Biochemist: Which surface does this antibody Fv cover on its target, an HTH luxR-type domain-containing protein from Pantoea?

The target is: MLRVIGKHGENVFLTDKEIAVIGFYMTGMKLQQIACRTGMDVLKIRYHKRRVMRKLGVKNNKELILWFIANRPSFSLEEREG

The starting design is: VH: QVQLQESGPGLVKPSETLSLTCTVSGFFDDDDTFHWVRQAPGKGLEWLGVIDSDGTPHYNTPFTSRLTISVDTSKNQFSLKLSSVTAADTAVYYCARQDQDDTYHWGQGTLVTVSS VL: EIVLTQSPDFQSVTPKEKVTITCRASQSVEDDLHWYQQKPDQSPKLLIKHASTLLSGIPSRFSGSGSGTDFTLTINSLEAEDAATYYCQQGYDSQHTFGQGTKLEIK

Backbone model:
């Protein structure tokens, strides 16, 4: 479980699966590749990605990427503590 | 407003293949998924399966041996084929698009009758 | 497979009354539970997504609540046009399912 700040300043909690999906996505993997790596089916990966985006308040992949870049240091610190 | 339109034959003989196409107005978004749902006369809604824009389908378990869903992004279409049909497959067939905000946009539906 | 069980199957109600329809999931679907209205010979119409988010253009007399396994659709001050069959639907797992439906009639 990771606590982050959403696009609009709200506290957001991400599950371990959500963290993994976003982490792989930000390395440039397509959802099919993430499915192969994680053993989850693509629909489950799409579900987790859509849920992260909804929690964060981002509406598209560009906004998600910009959010990730801005929050990268917090994301890394929270992962080490968990 | 997003529009979907089902097309295909309204009458199919038993043991043959039911084939339908859904035409979607607008762009296929990478995160959109496309569903087929049916409703037998007087019955509830039954989810058949889904396909994403990359062409990866998932089927409702009882249909895995008979159902094929495919997508043609160049035509903004996705399709359903259901083989070896019986009278139990008589239904209104709906296509639907699930966008990345989880809003579902439904077609008008098309009745397919399986009869000799 | 996640089974969605609605209650009641059928209800006949007087206009202006409050109606409550429930949907119980066989396992948690978090908040990935949606409500549809379907009138005879029409496509399903999405009313509420993610348990409680009312879609644009849907009258405010409709509301949804719940999370996990127990969900409720509420219609405050029923109108004659609300006579329809209502379905819940989950998209949480890769095997999407619908509830069996609840038919509302207005008396």
């Amino acid at each position: 479980m990771l606590r982050v700040i959403g696009k609009h300043g709200e506290n957001v909690f991400l599950t371990d699966k959500e963290i993994a999906v976003i982490g792989f996505y930000m390395t440039g993997m397509k959802l099919q590749q993430i499915a192969c790596r994680t053993g989850m089916d693509v629909l489950k990966i799409r579900y987790h990605k859509r849920r992260v985006m909804r929690k964060l308040g981002v509406k598209n992949n560009k906004e998600l990427i910009l959010w990730f870049i801005a929050n990268r240091p917090s994301f890394s610190l929270e992962e080490r503590e968990g | 407003q997003v529009q979907l339109q089902e097309s295909g034959p309204g009458l199919v003989k038993p043991s043959e293949t039911l084939s339908l196409t859904c035409t979607v107005s607008g762009f296929f978004d990478d995160d959109d998924t496309f569903h087929w749902v049916r409703q037998a006369p007087g019955k509830g809604l039954e989810w058949l399966g889904v396909i994403d824009s990359d062409g990866t389908p998932h089927y409702n378990t009882p249909f895995t041996s008979r159902l094929t869903i495919s997508v043609d992004t160049s035509k903004n279409q996705f399709s359903l084929k259901l083989s070896s049909v019986t009278a139990a497959d008589t239904a209104v067939y709906y296509c639907a698009r699930q966008d990345q905000d989880d809003t579902y946009h439904w077609g008008q539906g098309t009745l397919v009758t399986v009869s000799s | 497979e996640i089974v969605l069980t609605q209650s009641p199957d059928f209800q006949s109600v007087t206009p202006k009354e409050k109606v409550t329809i429930t949907c119980r999931a066989s396992q948690s679907v978090e908040d990935d539970l949606h409500w549809y209205q379907q009138k005879p010979d029409q496509s399903p119409k999405l009313l509420i997504k993610h348990a409680s988010t009312l879609l644009s253009g849907i009258p405010s007399r409709f509301s949804g609540s719940g999370s996990g396994t127990d969900f409720t659709l509420t219609i405050n001050s029923l109108e004659a046009e609300d006579a329809a069959t209502y379905y819940c639907q989950q998209g949480y797992d890769s095997q999407h399912t619908f509830g069996q439906g609840t038919k509302l009639e207005i008396k």

Structural biologist: A mostly helical, basic patch, where the target's Arg46, Arg50, Arg51 and Arg54 lie alongside Leu43 and Tyr47. Numbering is sequential along each chain, and binder residues are marked VH or VL. All structures and binding outcomes here are computed predictions, not measurements.

Biochemist: What does VH p.Thr56Asn do in CDR-H2?

Structural biologist: Predicted binding is greatly improved, and the mutation is kept. Threonine only grazes target Gln32 and Val42, whereas asparagine hydrogen-bonds to the first and rests against the second, probably because its amide reaches farther. VH Asp54 also gains a salt bridge to target Arg46.

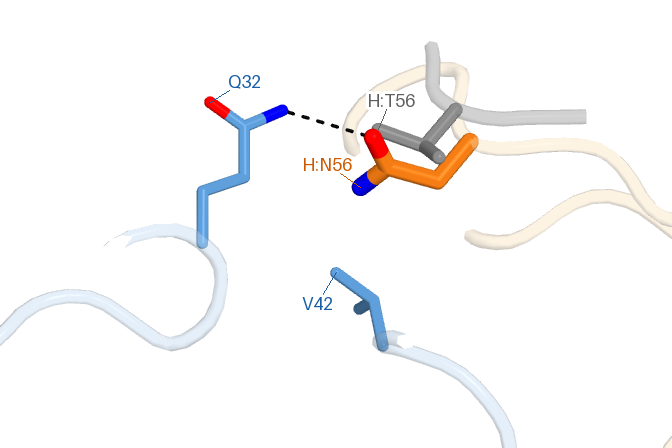
VH p.Thr56Asn beside target Gln32 and Val42, with the old side chain gray, the new one orange and target residues blue. In every panel, a dashed line is a polar contact in that particular model; the text counts only contacts that most of the models share.

Biochemist: And VH p.Asn56Ser at the same position?

Structural biologist: Computed binding goes down, so asparagine stays. Serine keeps the hydrogen bond to target Gln32 but loses Val42, suggesting that the packing matters too.

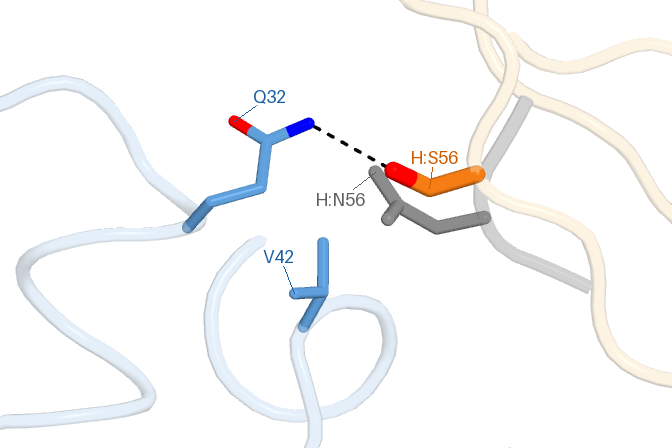
VH p.Asn56Ser with target Gln32 and Val42.

Biochemist: How does VH p.Gln100Arg fare in CDR-H3?

Structural biologist: Predicted affinity is lower than for the best design so far. Arginine retains glutamine's contact with target Met53, adding Asn60 and a hydrogen bond to the Lys59 backbone. Extra positive charge near a basic surface may outweigh those gains.

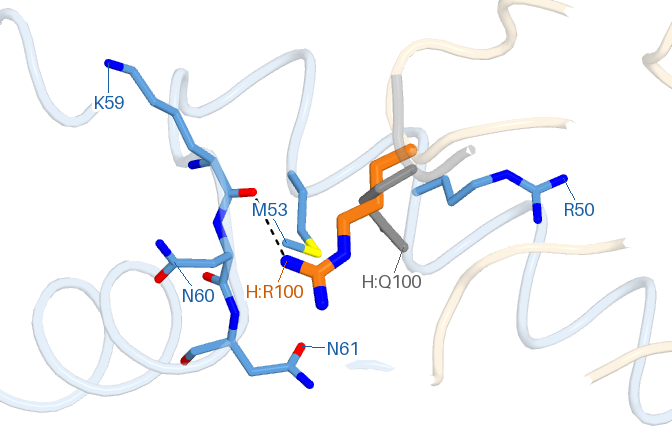
VH p.Gln100Arg near target Met53, Lys59 and Asn60.

Biochemist: What about VH p.His58Lys in CDR-H2?

Structural biologist: The modelled interaction gets weaker. Histidine lies against target Leu43, which lysine scarcely reaches. A flat ring probably covers that hydrophobic side chain better than a flexible, charged chain does.

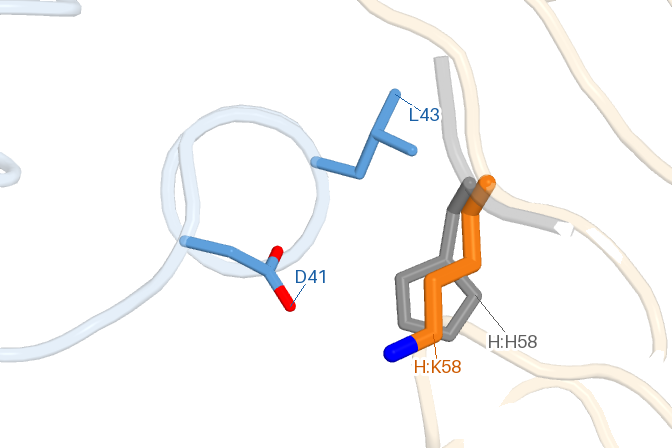
VH p.His58Lys with target Asp41 and Leu43.

Biochemist: And VH p.Asp52Gln in that loop?

Structural biologist: Predicted binding is sharply reduced. Aspartate forms a salt bridge with target Arg46, while neutral glutamine merely brushes Leu31 and Val42. VH Asp31 and VH Asp54 lose their bridges to that arginine too, so a whole acidic cluster seems disturbed.

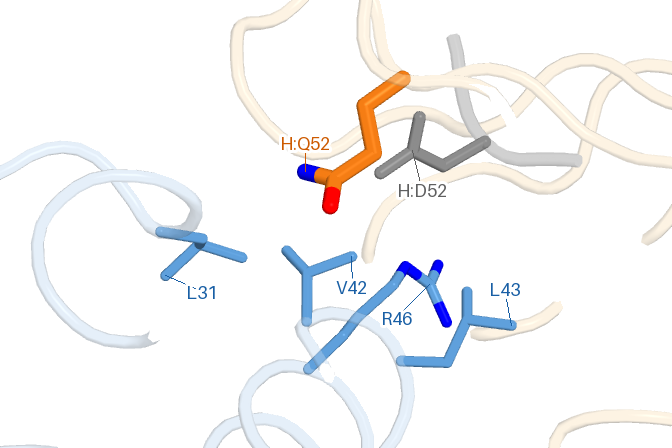
VH p.Asp52Gln among target Leu31, Val42, Leu43 and Arg46.

Biochemist: What happens with VL p.Tyr92Lys in CDR-L3?

Structural biologist: Computed binding goes up, making this the best design so far. Lysine still leans on target Tyr47, though the backbone hydrogen bond to Lys44 goes. New hydrogen bonds from VH His58 to target Asp41 and from VH Gln98 to target Arg50 suggest an indirect benefit.

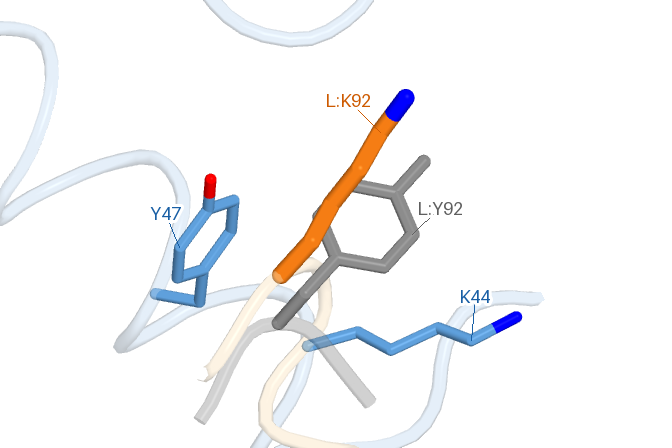
VL p.Tyr92Lys with target Lys44 and Tyr47.

Biochemist: The next step combines VH p.Phe28Ile, p.Thr33Leu and p.Phe34Tyr in CDR-H1. What follows?

Structural biologist: Predicted affinity is higher, and all three are carried forward. Only VH position 33 contacts the target steadily: leucine keeps threonine's packing against Arg50, without its hydrogen bond there or its Leu43 contact. VH Asp101 and VH Asp102 gain salt bridges to target Lys59 and Arg50, respectively. No single mutation can be credited.

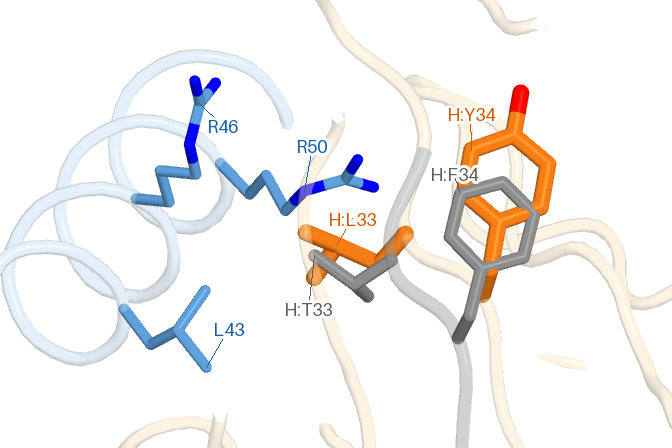
VH p.Thr33Leu and p.Phe34Tyr with target Leu43, Arg46 and Arg50.

Biochemist: What does VL p.Asp93Ser do in CDR-L3?

Structural biologist: It is predicted to impair binding. Aspartate sits against target Lys44 and hydrogen-bonds to His48, while serine, shorter and uncharged, holds neither. VH His58 also loses its contacts with target Asp41 and Leu43.

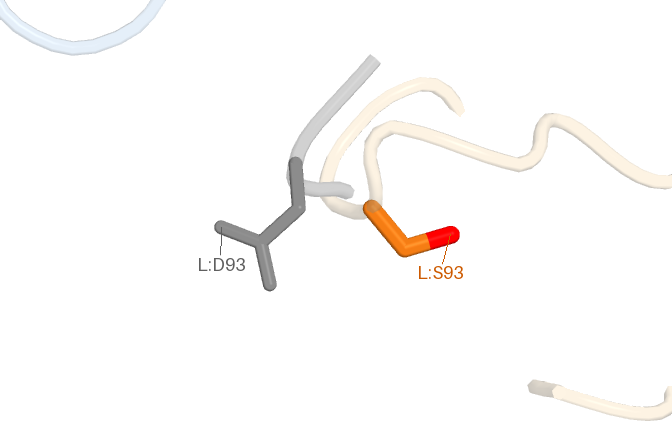
VL p.Asp93Ser, with the old binder laid onto the new pose.

Biochemist: And VH p.Pro57Glu in CDR-H2?

Structural biologist: Predicted binding is essentially unchanged, and proline stays. Either residue only skims target Leu43, and the added acid finds no basic partner.

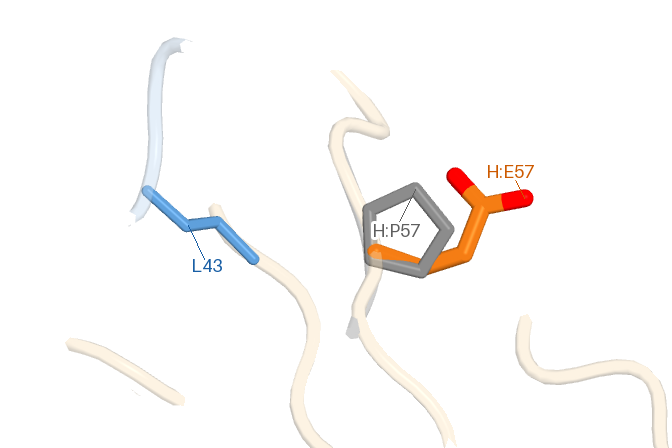
VH p.Pro57Glu beside target Leu43.

Biochemist: How about VH p.Val50Ala, also in CDR-H2?

Structural biologist: The modelled interaction weakens. Both side chains make only marginal contact with target Leu43, so local contacts don't explain it. Valine may support neighbouring loops, since VH Gln100 loses target Met53 and VH Asp101 loses target Lys59.

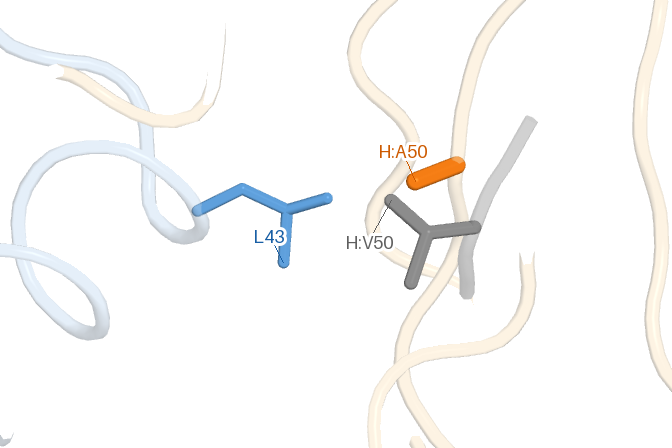
VH p.Val50Ala near target Leu43.

Biochemist: What comes of VH p.Asp99Asn in CDR-H3?

Structural biologist: Computed binding stays about level, and the mutation is not kept. The backbone hydrogen bond to target Arg50 disappears, perhaps offset by new hydrogen bonds from VH Gln100 to target Lys49 and from VL Ser94 to target Arg50.

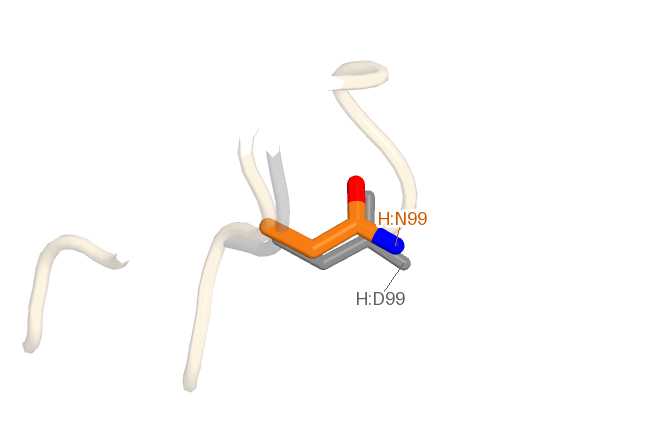
Close-up of VH p.Asp99Asn.

Biochemist: Back in CDR-H1, what about VH p.Leu33Asp?

Structural biologist: Predicted affinity is lower. Aspartate replaces leucine's packing against target Arg50 with salt bridges to Arg46 and Arg50. However, VH Asp54 loses its own bridge, and VH Asp31 its hydrogen bonds to target Arg50 and Asn61. The new acid may compete with those already present.

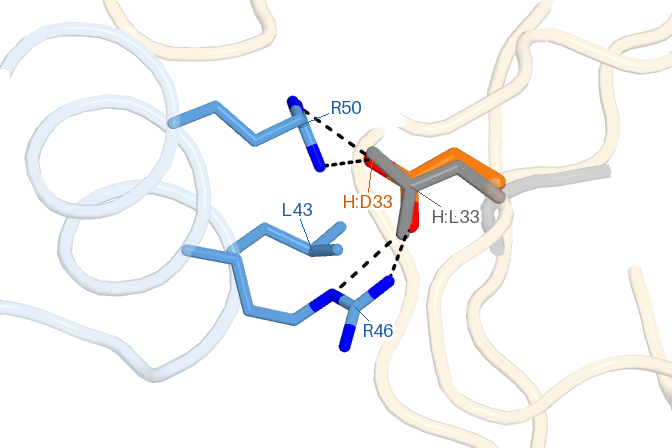
VH p.Leu33Asp with target Leu43, Arg46 and Arg50.

Biochemist: And VH p.Asp52Met in CDR-H2?

Structural biologist: Computed binding goes down steeply. Methionine nestles against target Val42, Leu43 and Arg46 but cannot replace the salt bridge. As with glutamine, the likely cost is removing a short, charged partner for that arginine.

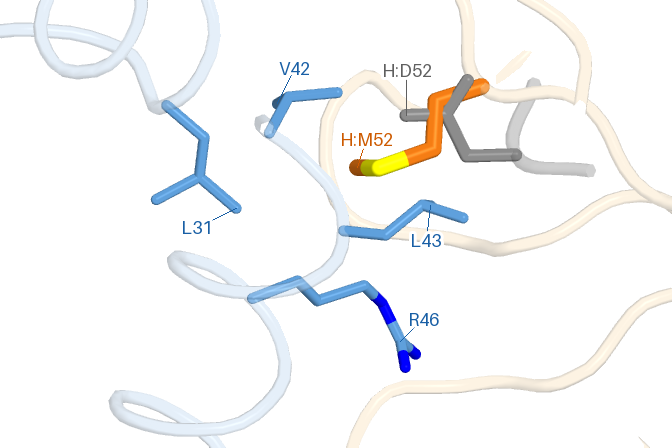
VH p.Asp52Met among target Leu31, Val42, Leu43 and Arg46.

Biochemist: What does VH p.Asp30Gly do in CDR-H1?

Structural biologist: Predicted affinity is about the same, so aspartate remains. This position hydrogen-bonds to target Arg46 through its backbone, which glycine also does, so the side chain appears dispensable.

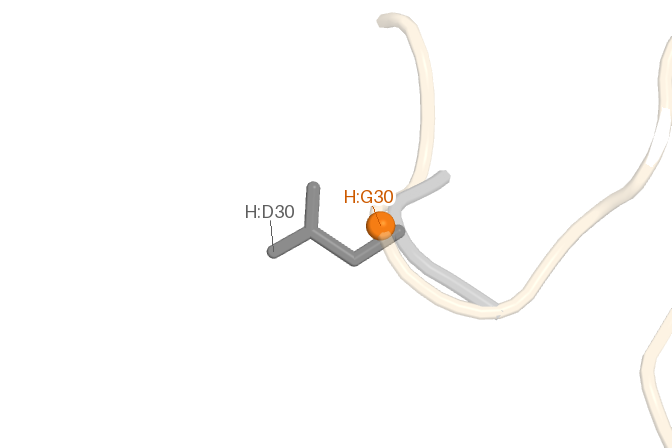
Close-up of VH p.Asp30Gly.

Biochemist: How does VH p.Gln100Asn turn out in CDR-H3?

Structural biologist: Predicted binding is reduced. One methylene shorter, asparagine loses target Met53 and only grazes Arg50, while VH Asp101 loses its salt bridge. Together with the arginine result, this suggests a need for reach without positive charge.

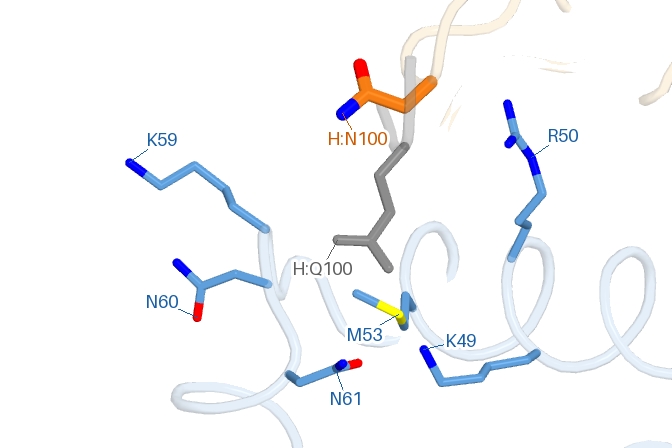
VH p.Gln100Asn near target Arg50, Met53 and Lys59.

Biochemist: What about VH p.Asp30Ile in CDR-H1, VH p.Asp102Phe in CDR-H3 and VL p.Asp31Glu in CDR-L1 together?

Structural biologist: The modelled interaction gets much weaker. VH Ile30 loses the backbone hydrogen bond to target Arg46. VH Phe102 trades a salt bridge with target Arg50 for packing against Tyr47, Arg50 and Arg51. VL Glu31 keeps the bridge to target Arg54, but the one to Arg51 passes to VL Asp32. Lost charge pairing is a plausible cause, though this step cannot separate the mutations.

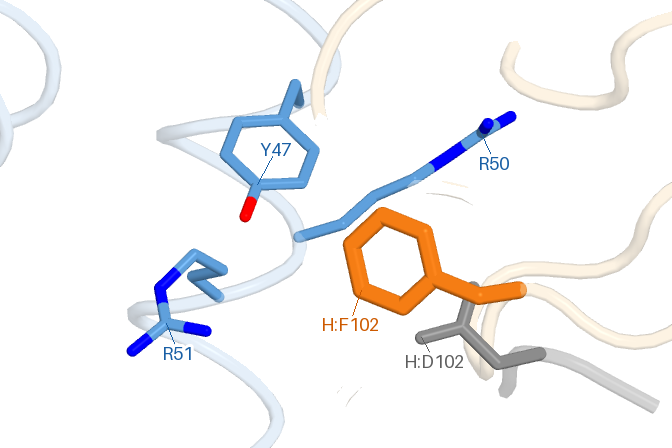
VH p.Asp102Phe with target Tyr47, Arg50 and Arg51.

Biochemist: Which design is best overall?

Structural biologist: The one carrying VH p.Phe28Ile, p.Thr33Leu, p.Phe34Tyr and p.Thr56Asn, plus VL p.Tyr92Lys. Its predicted binding is greatly improved over the start, and its interface is modelled with confidence.

Its sequence is: VH: QVQLQESGPGLVKPSETLSLTCTVSGFIDDDDLYHWVRQAPGKGLEWLGVIDSDGNPHYNTPFTSRLTISVDTSKNQFSLKLSSVTAADTAVYYCARQDQDDTYHWGQGTLVTVSS VL: EIVLTQSPDFQSVTPKEKVTITCRASQSVEDDLHWYQQKPDQSPKLLIKHASTLLSGIPSRFSGSGSGTDFTLTINSLEAEDAATYYCQQGKDSQHTFGQGTKLEIK

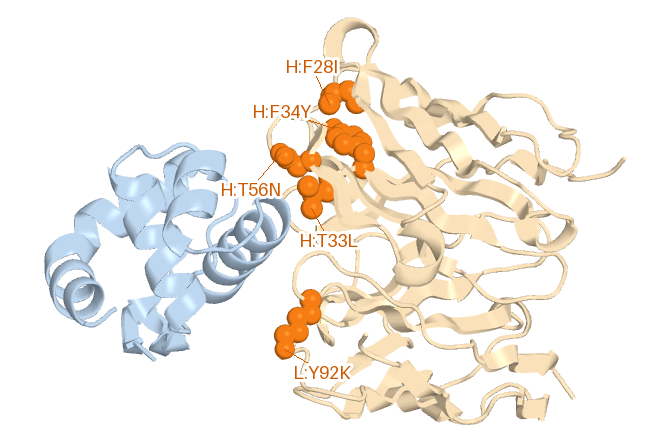
The final complex, with the target pale blue, the binder pale orange and side chains that differ from the start as orange spheres.

Biochemist: So what does this target want from a binder?

Structural biologist: The predictions favor well-placed acids, most clearly VH Asp52 facing target Arg46, with VH Asp54 alongside. In the best model, VH Asp102 pairs with target Arg50, VH Asp101 with target Lys59, and VL Glu30 and VL Asp31 between them with target Arg51, Arg54 and Lys55, though none of these four acids is changed alone. VL Asp93 is preferred over serine beside target Lys44 and His48.

Around those charges, the predictions favor close fit: an amide at VH 56 against target Val42, a histidine ring at VH 58 over target Leu43, leucine rather than aspartate at VH 33 along target Arg50, and a long, neutral glutamine at VH 100 reaching target Met53. They disfavor neutralizing VH Asp52, shortening VH 50, 56 or 100, and putting positive charge at VH 58 or 100. Even on this basic surface, extra acids bring no predicted gain where they lack a partner or crowd an existing pair.